The starting design is a 73-residue helical minibinder that sets its first two helices, and the loop between them, against a DUF3783 domain-containing protein from Eubacteriales.

Starting design: ESERRRRLLALALEIREFLGPYVEDDDDALIWASVEVLRELTGLSEEEARRIVERAFELYERLRRRRRRRRRR

Target: MKRQDMKMNQRKNSGAAVLLYNLDGSERARKIKFILVRMGVRIKNIKKEDYLKPIGALAGVPGIEPGGSCYDGPGFTEEMLVMKGFTGRQIDEMIMSFRKEKLKKINLKAVLTDTNQTWDSMTLYENLRDEHEEMSGQ

Predicted starting complex, target first:
């Protein structure tokens, strides 16, 4: 085996990151995280205490204050994945890689936008949950 | 044997340093990603690779603490 695999994606994609919520310690979760790291994407596990902070601040978007109180509510249990700085090609690569490894999908996924980056994690979750239920009801 | 272990530990430290910037606040993820990379490079079993990686993480933390003490005059 060559050291080339250790290099990962040398483009570094220094702007690309993923916020991860409620992934457990299962083999599937580890594979998901490894795929992202292999793509050169930074991953950050978001703790419940940070759920009231703007998701843009959590993702490292410059100029967004990390404010917000420590969250002490019940949170949510569903897996959620937030993509910062992904191109369409990177999104396709991620989906294809998960499919190749036969990994059960994460239902709540979002791309960080100028609009939602000032939202907190609870607000984003509620919006994605409502959207997912609407689609499933159809 | 001892020399082989030293080389594996050095490799695991290199892997840890390389992957660290990609994994924030998730030590479990960083450990498992390091294990997978070490296994791919060496062919070690998961159990053997995990032991080496865990020792590398311990050494990494020790070295980091020593550098902090030197700076804290």
């Amino acid at each position: 085996m060559k050291r080339q695999d250790m290099k990962m994606n040398q483009r570094k994609n220094s702007g690309a990151a993923v916020l991860l919520y409620n992934l457990d310690g299962s083999e599937r979760a580890r594979k998901i995280k490894f795929i992202l790291v292999r793509m050169g994407v930074r991953i950050k596990n978001i703790k419940k205490e940070d759920y009231l902070k703007p998701i843009g601040a959590l993702a490292g978007v410059p100029g967004i204050e990390p404010g917000g109180s420590c969250y002490d509510g019940p949170g949510f249990t569903e897996e959620m994945l937030v993509m910062k700085g992904f191109t369409g090609r990177q999104i396709d690569e991620m989906i294809m890689s998960f499919r190749k490894e036969k990994l059960k999908k994460i239902n709540l996924k979002a791309v960080l936008t100028d609009t939602n980056q000032t939202w907190d994690s609870m607000t984003l979750y509620e919006n994605l949950r409502d959207e997912h239920e609407e689609m499933s009801g159809q | 044997e001892s020399e082989r272990r030293r080389r594996l530990l050095a490799l695991a430290l290199e892997i840890r340093e390389f992957l660290g910037p990609y994994v924030e606040d998730d030590d479990d993820a960083l450990i498992w990603a390091s294990v997978e990379v070490l296994r791919e490079l060496t062919g070690l079993s998961e159990e053997e690779a995990r032991r080496i990686v865990e020792r590398a993480f311990e050494l990494y933390e020790r070295l980091r603490r020593r550098r902090r003490r030197r700076r804290r005059r």

The binder's first helix lies along the target's N-terminal loop near Met6 and Met8. The connecting loop meets the target strand at Ile43, and the second helix faces the target helix bearing Arg30, Lys33, Phe34 and Arg38. All structures and effects on binding are computed, not measured.

## Step 1

Problem: Binder Phe18 rests on target Met6, Lys7 and Met8, Val23 touches target Ile43, and Glu24 pairs with target Lys44. What do the replacements Phe18→Leu, Val23→Lys and Glu24→Lys do?

Solution: Predicted binding is greatly reduced, and no reliable pose emerges. Two new lysines may be repelled by this basic surface, though the three effects cannot be separated.

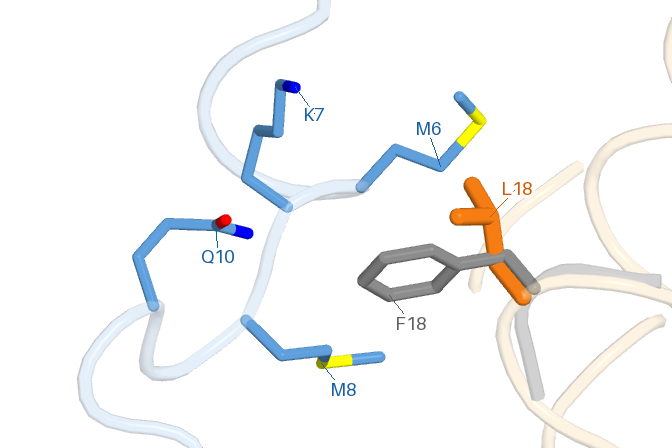
Phe18→Leu overlaid on the earlier pose near target Met6, Lys7 and Met8, with the old side chain gray, the new one orange and target residues blue. Only one of the repeated predictions is pictured each time, with dashes for its possible hydrogen bonds; the discussion ignores those that don't recur across predictions.

## Step 2

Problem: In the binder's second helix, Glu40 forms a salt bridge with target Arg38. How does Glu40→Phe fare?

Solution: It sharply reduces predicted binding and leaves the binder's placement uncertain. The likely cost is trading a charge partner for a bulky neutral ring.

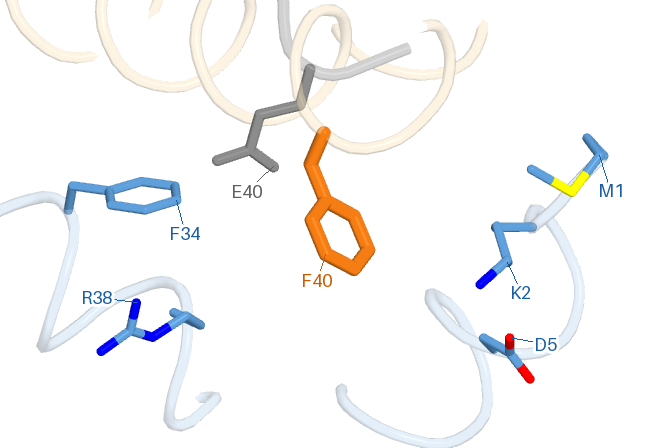
Glu40→Phe with target Met1, Phe34 and Arg38.

## Step 3

Problem: Binder loop residue Glu24 makes a backbone hydrogen bond with target Ile43 and a salt bridge with target Lys44. What follows from Glu24→Phe?

Solution: Predicted binding is much reduced, with no dependable pose. The starting interface may rely on this salt bridge to position the loop.

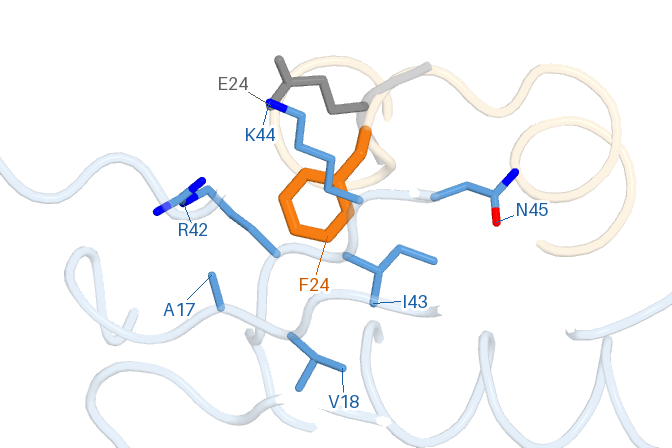
Glu24→Phe overlaid on the earlier pose beside target Arg42, Ile43 and Lys44.

## Step 4

Problem: Asp26, in the same binder loop, pairs with target Lys33. What is the effect of Asp26→Ser?

Solution: The replacement greatly reduces predicted binding, and the complex cannot be placed with confidence. Serine is polar but neutral, which suggests that the negative charge matters here.

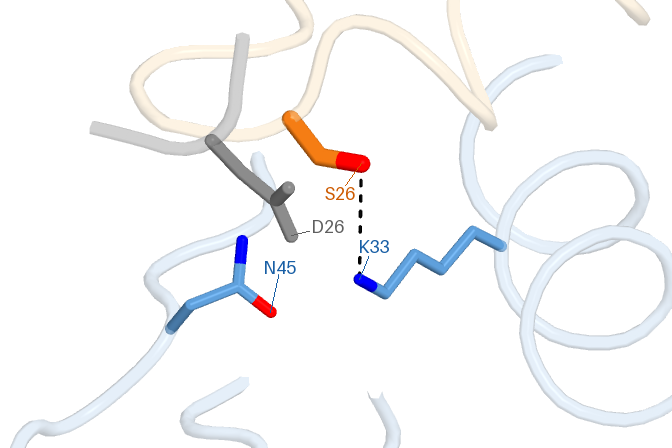
Asp26→Ser with target Lys33 and Asn45.

## Step 5

Problem: Binder Val23 leans against target Ile43. What happens with Val23→Ser?

Solution: Predicted binding is strongly reduced, again without a settled pose. A small hydroxyl side chain probably cannot supply the hydrophobic contact that valine makes.

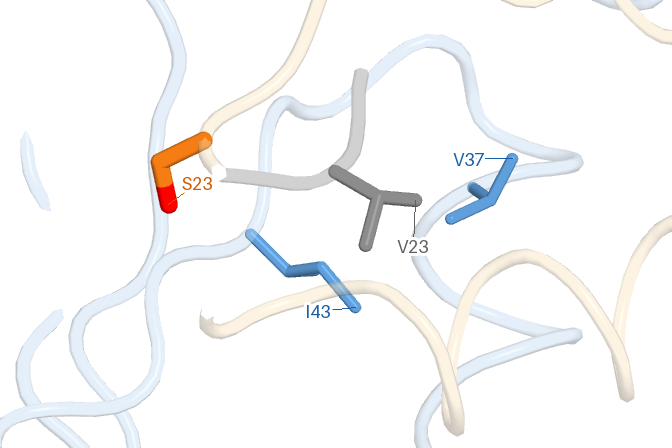
Val23→Ser overlaid on the earlier pose near target Val37 and Ile43.

## Step 6

Problem: Binder Phe18 touches target Met6, Lys7 and Met8, Ala33 touches target Phe34, and third-helix Leu59 has no steady target contact. What do Phe18→Lys, Ala33→Ile and Leu59→Glu do together?

Solution: Predicted binding is greatly improved, and this variant becomes the current lead. Lys18 keeps contact with target Met8, while Ile33 spans target Lys33, Phe34 and Val37. Binder Ile15 now reaches target Met8, and binder Tyr22 hydrogen bonds to the backbone of target Asn13. Glu59 stays out of the interface. Fuller hydrophobic packing by isoleucine is a plausible cause, but no replacement is tested alone.

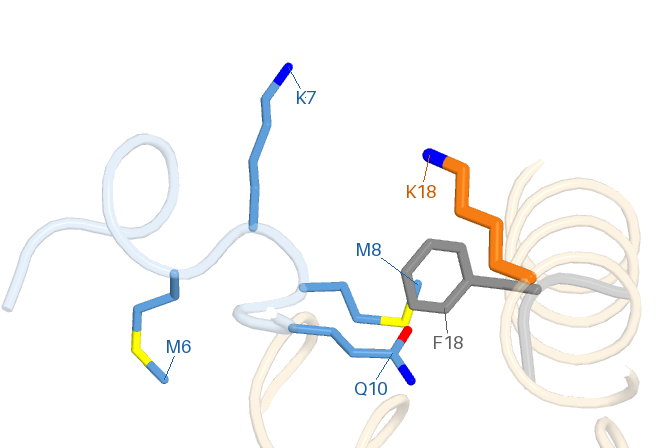
Phe18→Lys with target Met6, Lys7, Met8 and Gln10.

## Step 7

Problem: In the current lead, Glu24 contacts target Ile43 and Lys44, Ala29 grazes target Lys33, and Glu40 lightly touches target Phe34 and Arg38. How do Glu24→Asp, Ala29→Val and Glu40→Ile fare?

Solution: Together they greatly reduce predicted binding. Asp24 adds a hydrogen bond to the backbone of target Asn45 and Val29 meets target Lys33, but Ile40 only brushes target Phe34. Binder Ile15 and Lys18 lose target Met8, and Tyr22 loses target Gln10. The local gains seem to be outweighed by a looser hold on the target's N-terminal loop.

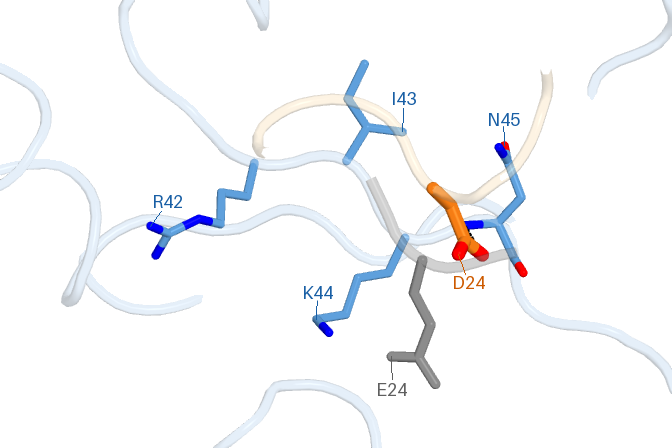
Glu24→Asp beside target Ile43, Lys44 and Asn45.

## Step 8

Problem: Lys18, in the binder's first helix, lies against target Met8. What does Lys18→Tyr do?

Solution: Predicted binding is sharply reduced. Tyr18 touches target Met8 and Asn9 and hydrogen bonds to the Met8 backbone. However, binder Val37 loses target Met8 and Phe34, and Tyr22 loses target Gln10. Accommodating the ring may disturb the packing around it.

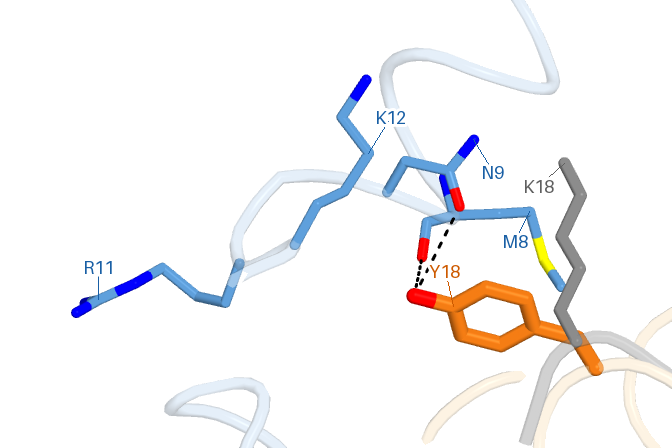
Lys18→Tyr with target Met8, Asn9, Arg11 and Lys12.

## Step 9

Problem: Binder Tyr22 touches target Gln10, Asn13, Val37, Gly40 and Arg42, while Lys18 meets target Met8 and Glu24 meets target Ile43 and Lys44. What comes of Lys18→Gln, Tyr22→Met and Glu24→Trp?

Solution: Predicted binding is reduced. Gln18 retains target Met8, Trp24 lies along target Arg42 and Lys44, and both backbone bonds to target Ile43 survive. Met22 lacks tyrosine's contacts with target Gln10 and Val37 and its hydrogen bond to target Asn13. Those losses may contribute, as may repulsion from binder Asp26 approaching target Asp24.

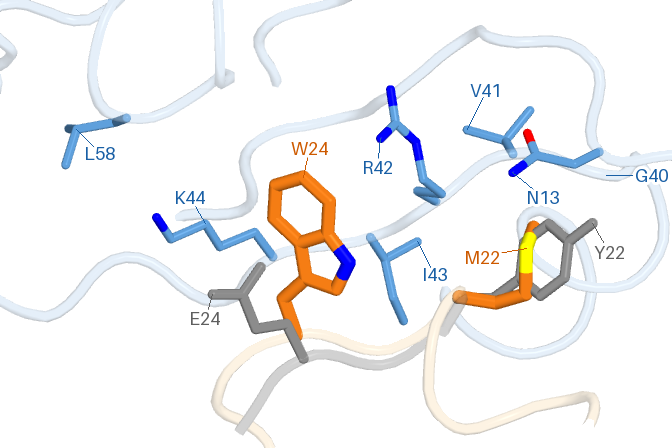
Tyr22→Met and Glu24→Trp with target Asn13 and Gly40 through Lys44.

## Step 10

Problem: Binder Leu19 touches target Met8, Val23 touches target Ile43, and Asp26 bonds with target Lys33 and Asn45. What do Leu19→Ser, Val23→Phe and Asp26→Leu do?

Solution: They leave predicted binding greatly reduced, with no trustworthy pose. Losing the aspartate could be enough, given step 4, so little can be concluded about the other two.

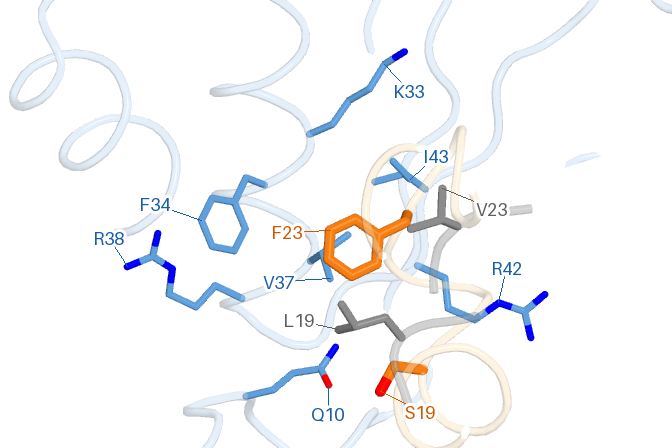
Leu19→Ser and Val23→Phe overlaid on the earlier pose near target Gln10, Lys33, Val37 and Ile43.

## Step 11

Problem: Binder Val23 contacts target Ile43, whereas Ser34 in the second helix and Leu63 in the third have no steady target partner. What results from Val23→Ile, Ser34→Val and Leu63→Arg?

Solution: Predicted binding is improved, and all three enter the current lead. Ile23 reaches target Lys33 and Val37 as well as Ile43, while Val34 and Arg63 remain outside the interface. Binder Leu19 gains target Gln10. The loop's contacts also change: binder Asp25 takes over from Asp26 in bonding to target Asn45, and Glu24 releases target Ile43 and Lys44. Isoleucine's extra carbon may fill the hydrophobic patch better, although indirect help from the other replacements is possible.

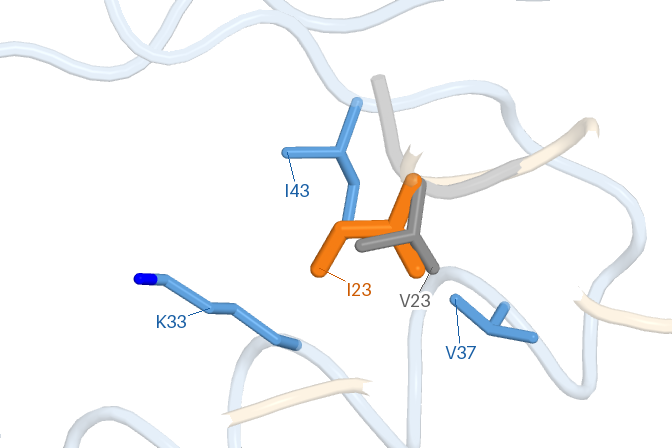
Val23→Ile with target Lys33, Val37 and Ile43.

## Step 12

Problem: Binder Lys18, Leu19 and Val37 all touch target Met8, and also meet target Met6, Gln10 and Phe34, respectively. How do Lys18→Arg, Leu19→Ala and Val37→Arg fare?

Solution: This combination reduces predicted binding. Arg18 makes a backbone hydrogen bond with target Gln10, and Ala19 scarcely reaches the target. Arg37 keeps target Met8 and Phe34 and bonds to the Met8 backbone, but sits close to target Arg38. Thinner packing around that methionine and charge repulsion are both plausible costs.

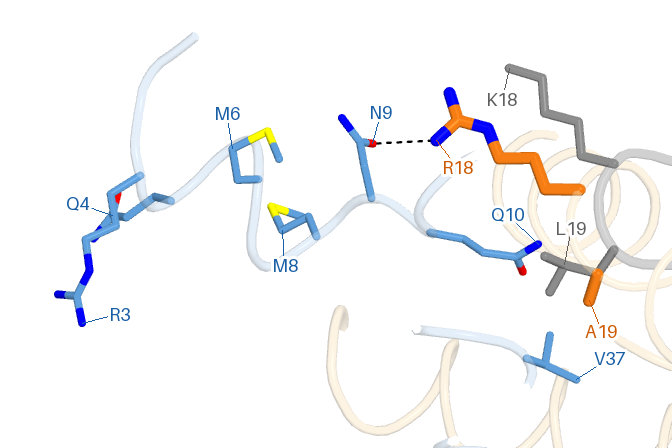
Lys18→Arg and Leu19→Ala with target Met6, Met8, Gln10 and Val37.

## Step 13

Problem: Trp32, in the binder's second helix, rests on target Arg30 and Phe34. What does Trp32→Tyr do?

Solution: It improves predicted binding and joins the current lead. Tyr32 keeps both partners and adds target Lys31. Binder Asp26 regains its hydrogen bond to target Asn45, and Ile33 regains target Val37. The smaller ring probably lets the two helices fit together more closely.

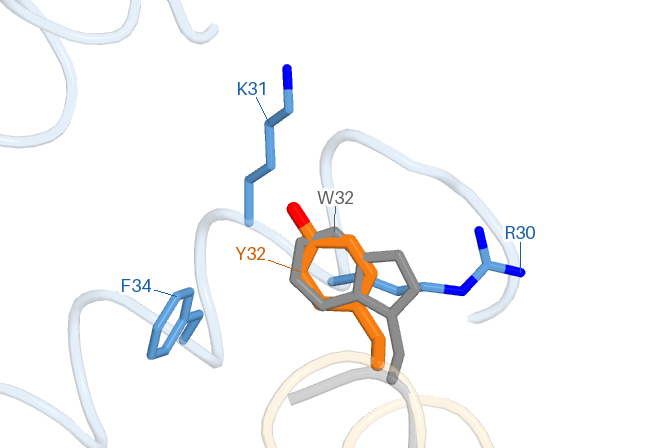
Trp32→Tyr with target Arg30, Lys31 and Phe34.

## Step 14

Problem: Binder Ile23 sits against target Lys33 and Ile43. What follows from Ile23→Met?

Solution: Predicted binding is reduced. Met23 touches the same residues and binder Tyr22 gains target Val41, but Leu19 loses target Gln10 and Asp26 loses target Asn45. A branched side chain may hold the loop in place better than flexible methionine does.

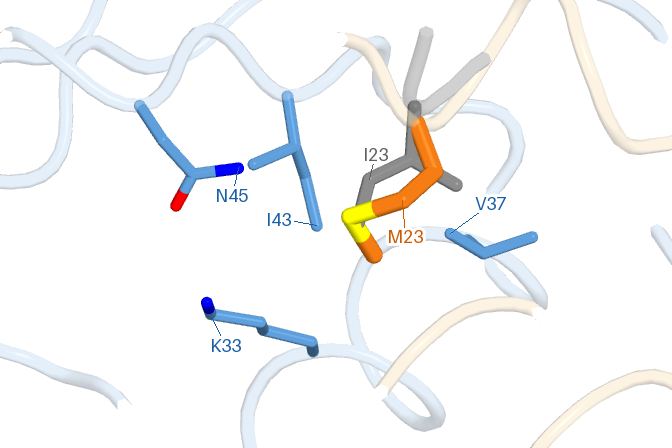
Ile23→Met with target Lys33, Val37, Ile43 and Asn45.

## Step 15

Problem: Binder Glu14 touches target Met6, Glu40 pairs with target Arg38, and loop residue Leu44 has no steady target contact. What do Glu14→Gln, Glu40→Asn and Leu44→Phe do?

Solution: The result is reduced predicted binding. The pose shifts, Asn40 only grazes target Met1, and neither Gln14 nor Phe44 holds a target contact. Binder Ile15 loses target Met8, while Leu19 and Tyr22 lose target Gln10. Removal of the salt bridge may contribute, consistent with step 2.

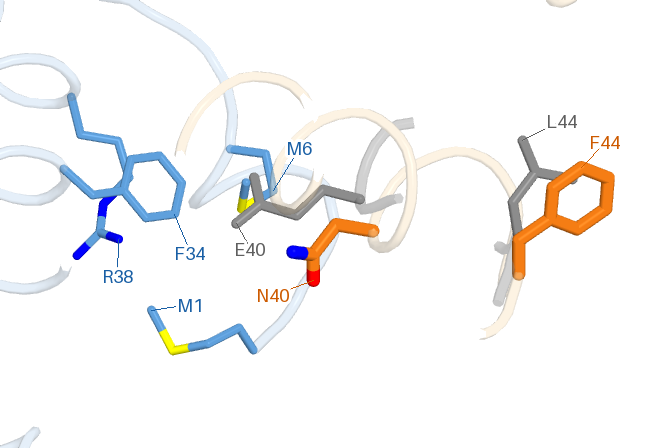
Glu40→Asn and Leu44→Phe with target Met1, Met6, Phe34 and Arg38.

## Step 16

Problem: Arg7, early in the binder's first helix, just brushes target Met1. What is the effect of Arg7→Asp?

Solution: Predicted binding is essentially unchanged, and the current lead keeps Arg7. Asp7 makes no lasting target contact, so the position is probably too peripheral for its charge to matter.

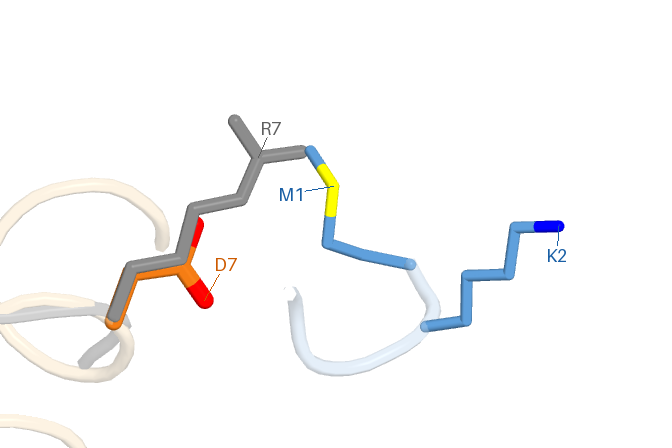
Arg7→Asp with target Met1 and Lys2.

## Step 17

Problem: Binder Leu8 grazes target Met1, Tyr22 reaches from target Gln10 and Asn13 across to Val37, Gly40, Arg42 and Ile43, and binder Ile23 touches target Lys33 and Ile43. What comes of Leu8→Trp, Tyr22→Asp and Ile23→Gln?

Solution: Predicted binding is greatly reduced, and the binder adopts a different pose. Trp8 has no steady partner, Asp22 skims target Asn45 and Lys47, and Gln23 hydrogen bonds to target Lys33. Making two central packing residues strongly polar probably removes the support for the earlier arrangement.

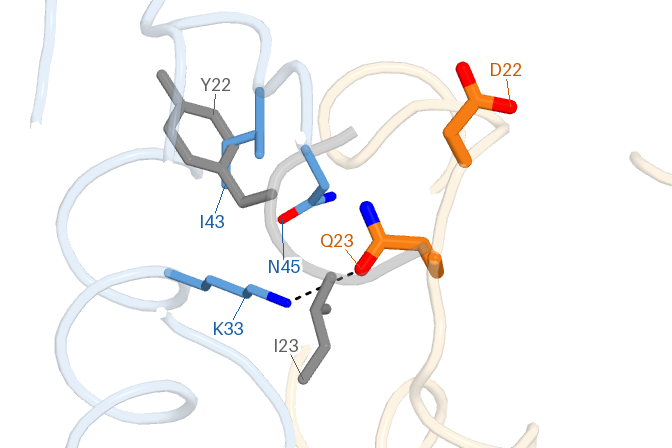
Tyr22→Asp and Ile23→Gln, with the old binder overlaid on the new pose, near target Lys33, Ile43 and Asn45.

## What this target wants

The best design is the lead from step 13, with a confidently modelled interface and predicted binding greatly improved over the start. It carries Phe18→Lys, Val23→Ile, Trp32→Tyr, Ala33→Ile, Ser34→Val, Leu59→Glu and Leu63→Arg.

Final design: ESERRRRLLALALEIREKLGPYIEDDDDALIYIVVEVLRELTGLSEEEARRIVERAFEEYERRRRRRRRRRRR

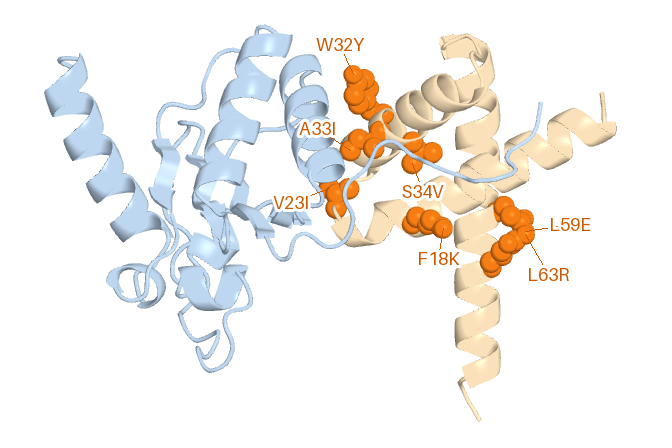
The final complex, with the target pale blue, the binder pale orange and side chains that differ from the start as orange spheres.

The predictions favor a hydrophobic center: binder Tyr22 bridging the target's N-terminal loop and strand, a branched residue such as Ile23 against target Ile43, and binder Tyr32 and Ile33 around target Phe34. Binder Ile15, Leu19 and Val37, with the long side chain of Lys18, gather around target Met8. Of the retained replacements, only Tyr32 is shown to improve the prediction by itself.

Around that center, the predictions favor acids facing the target's basic residues, especially binder Asp26 opposite target Lys33 and binder Glu40 opposite target Arg38. They disfavor removing those acids, placing a polar residue or methionine at binder position 23, and exchanging Lys18 for tyrosine. A new local contact tends not to help predicted binding when it costs the packing around target Met8 and Gln10.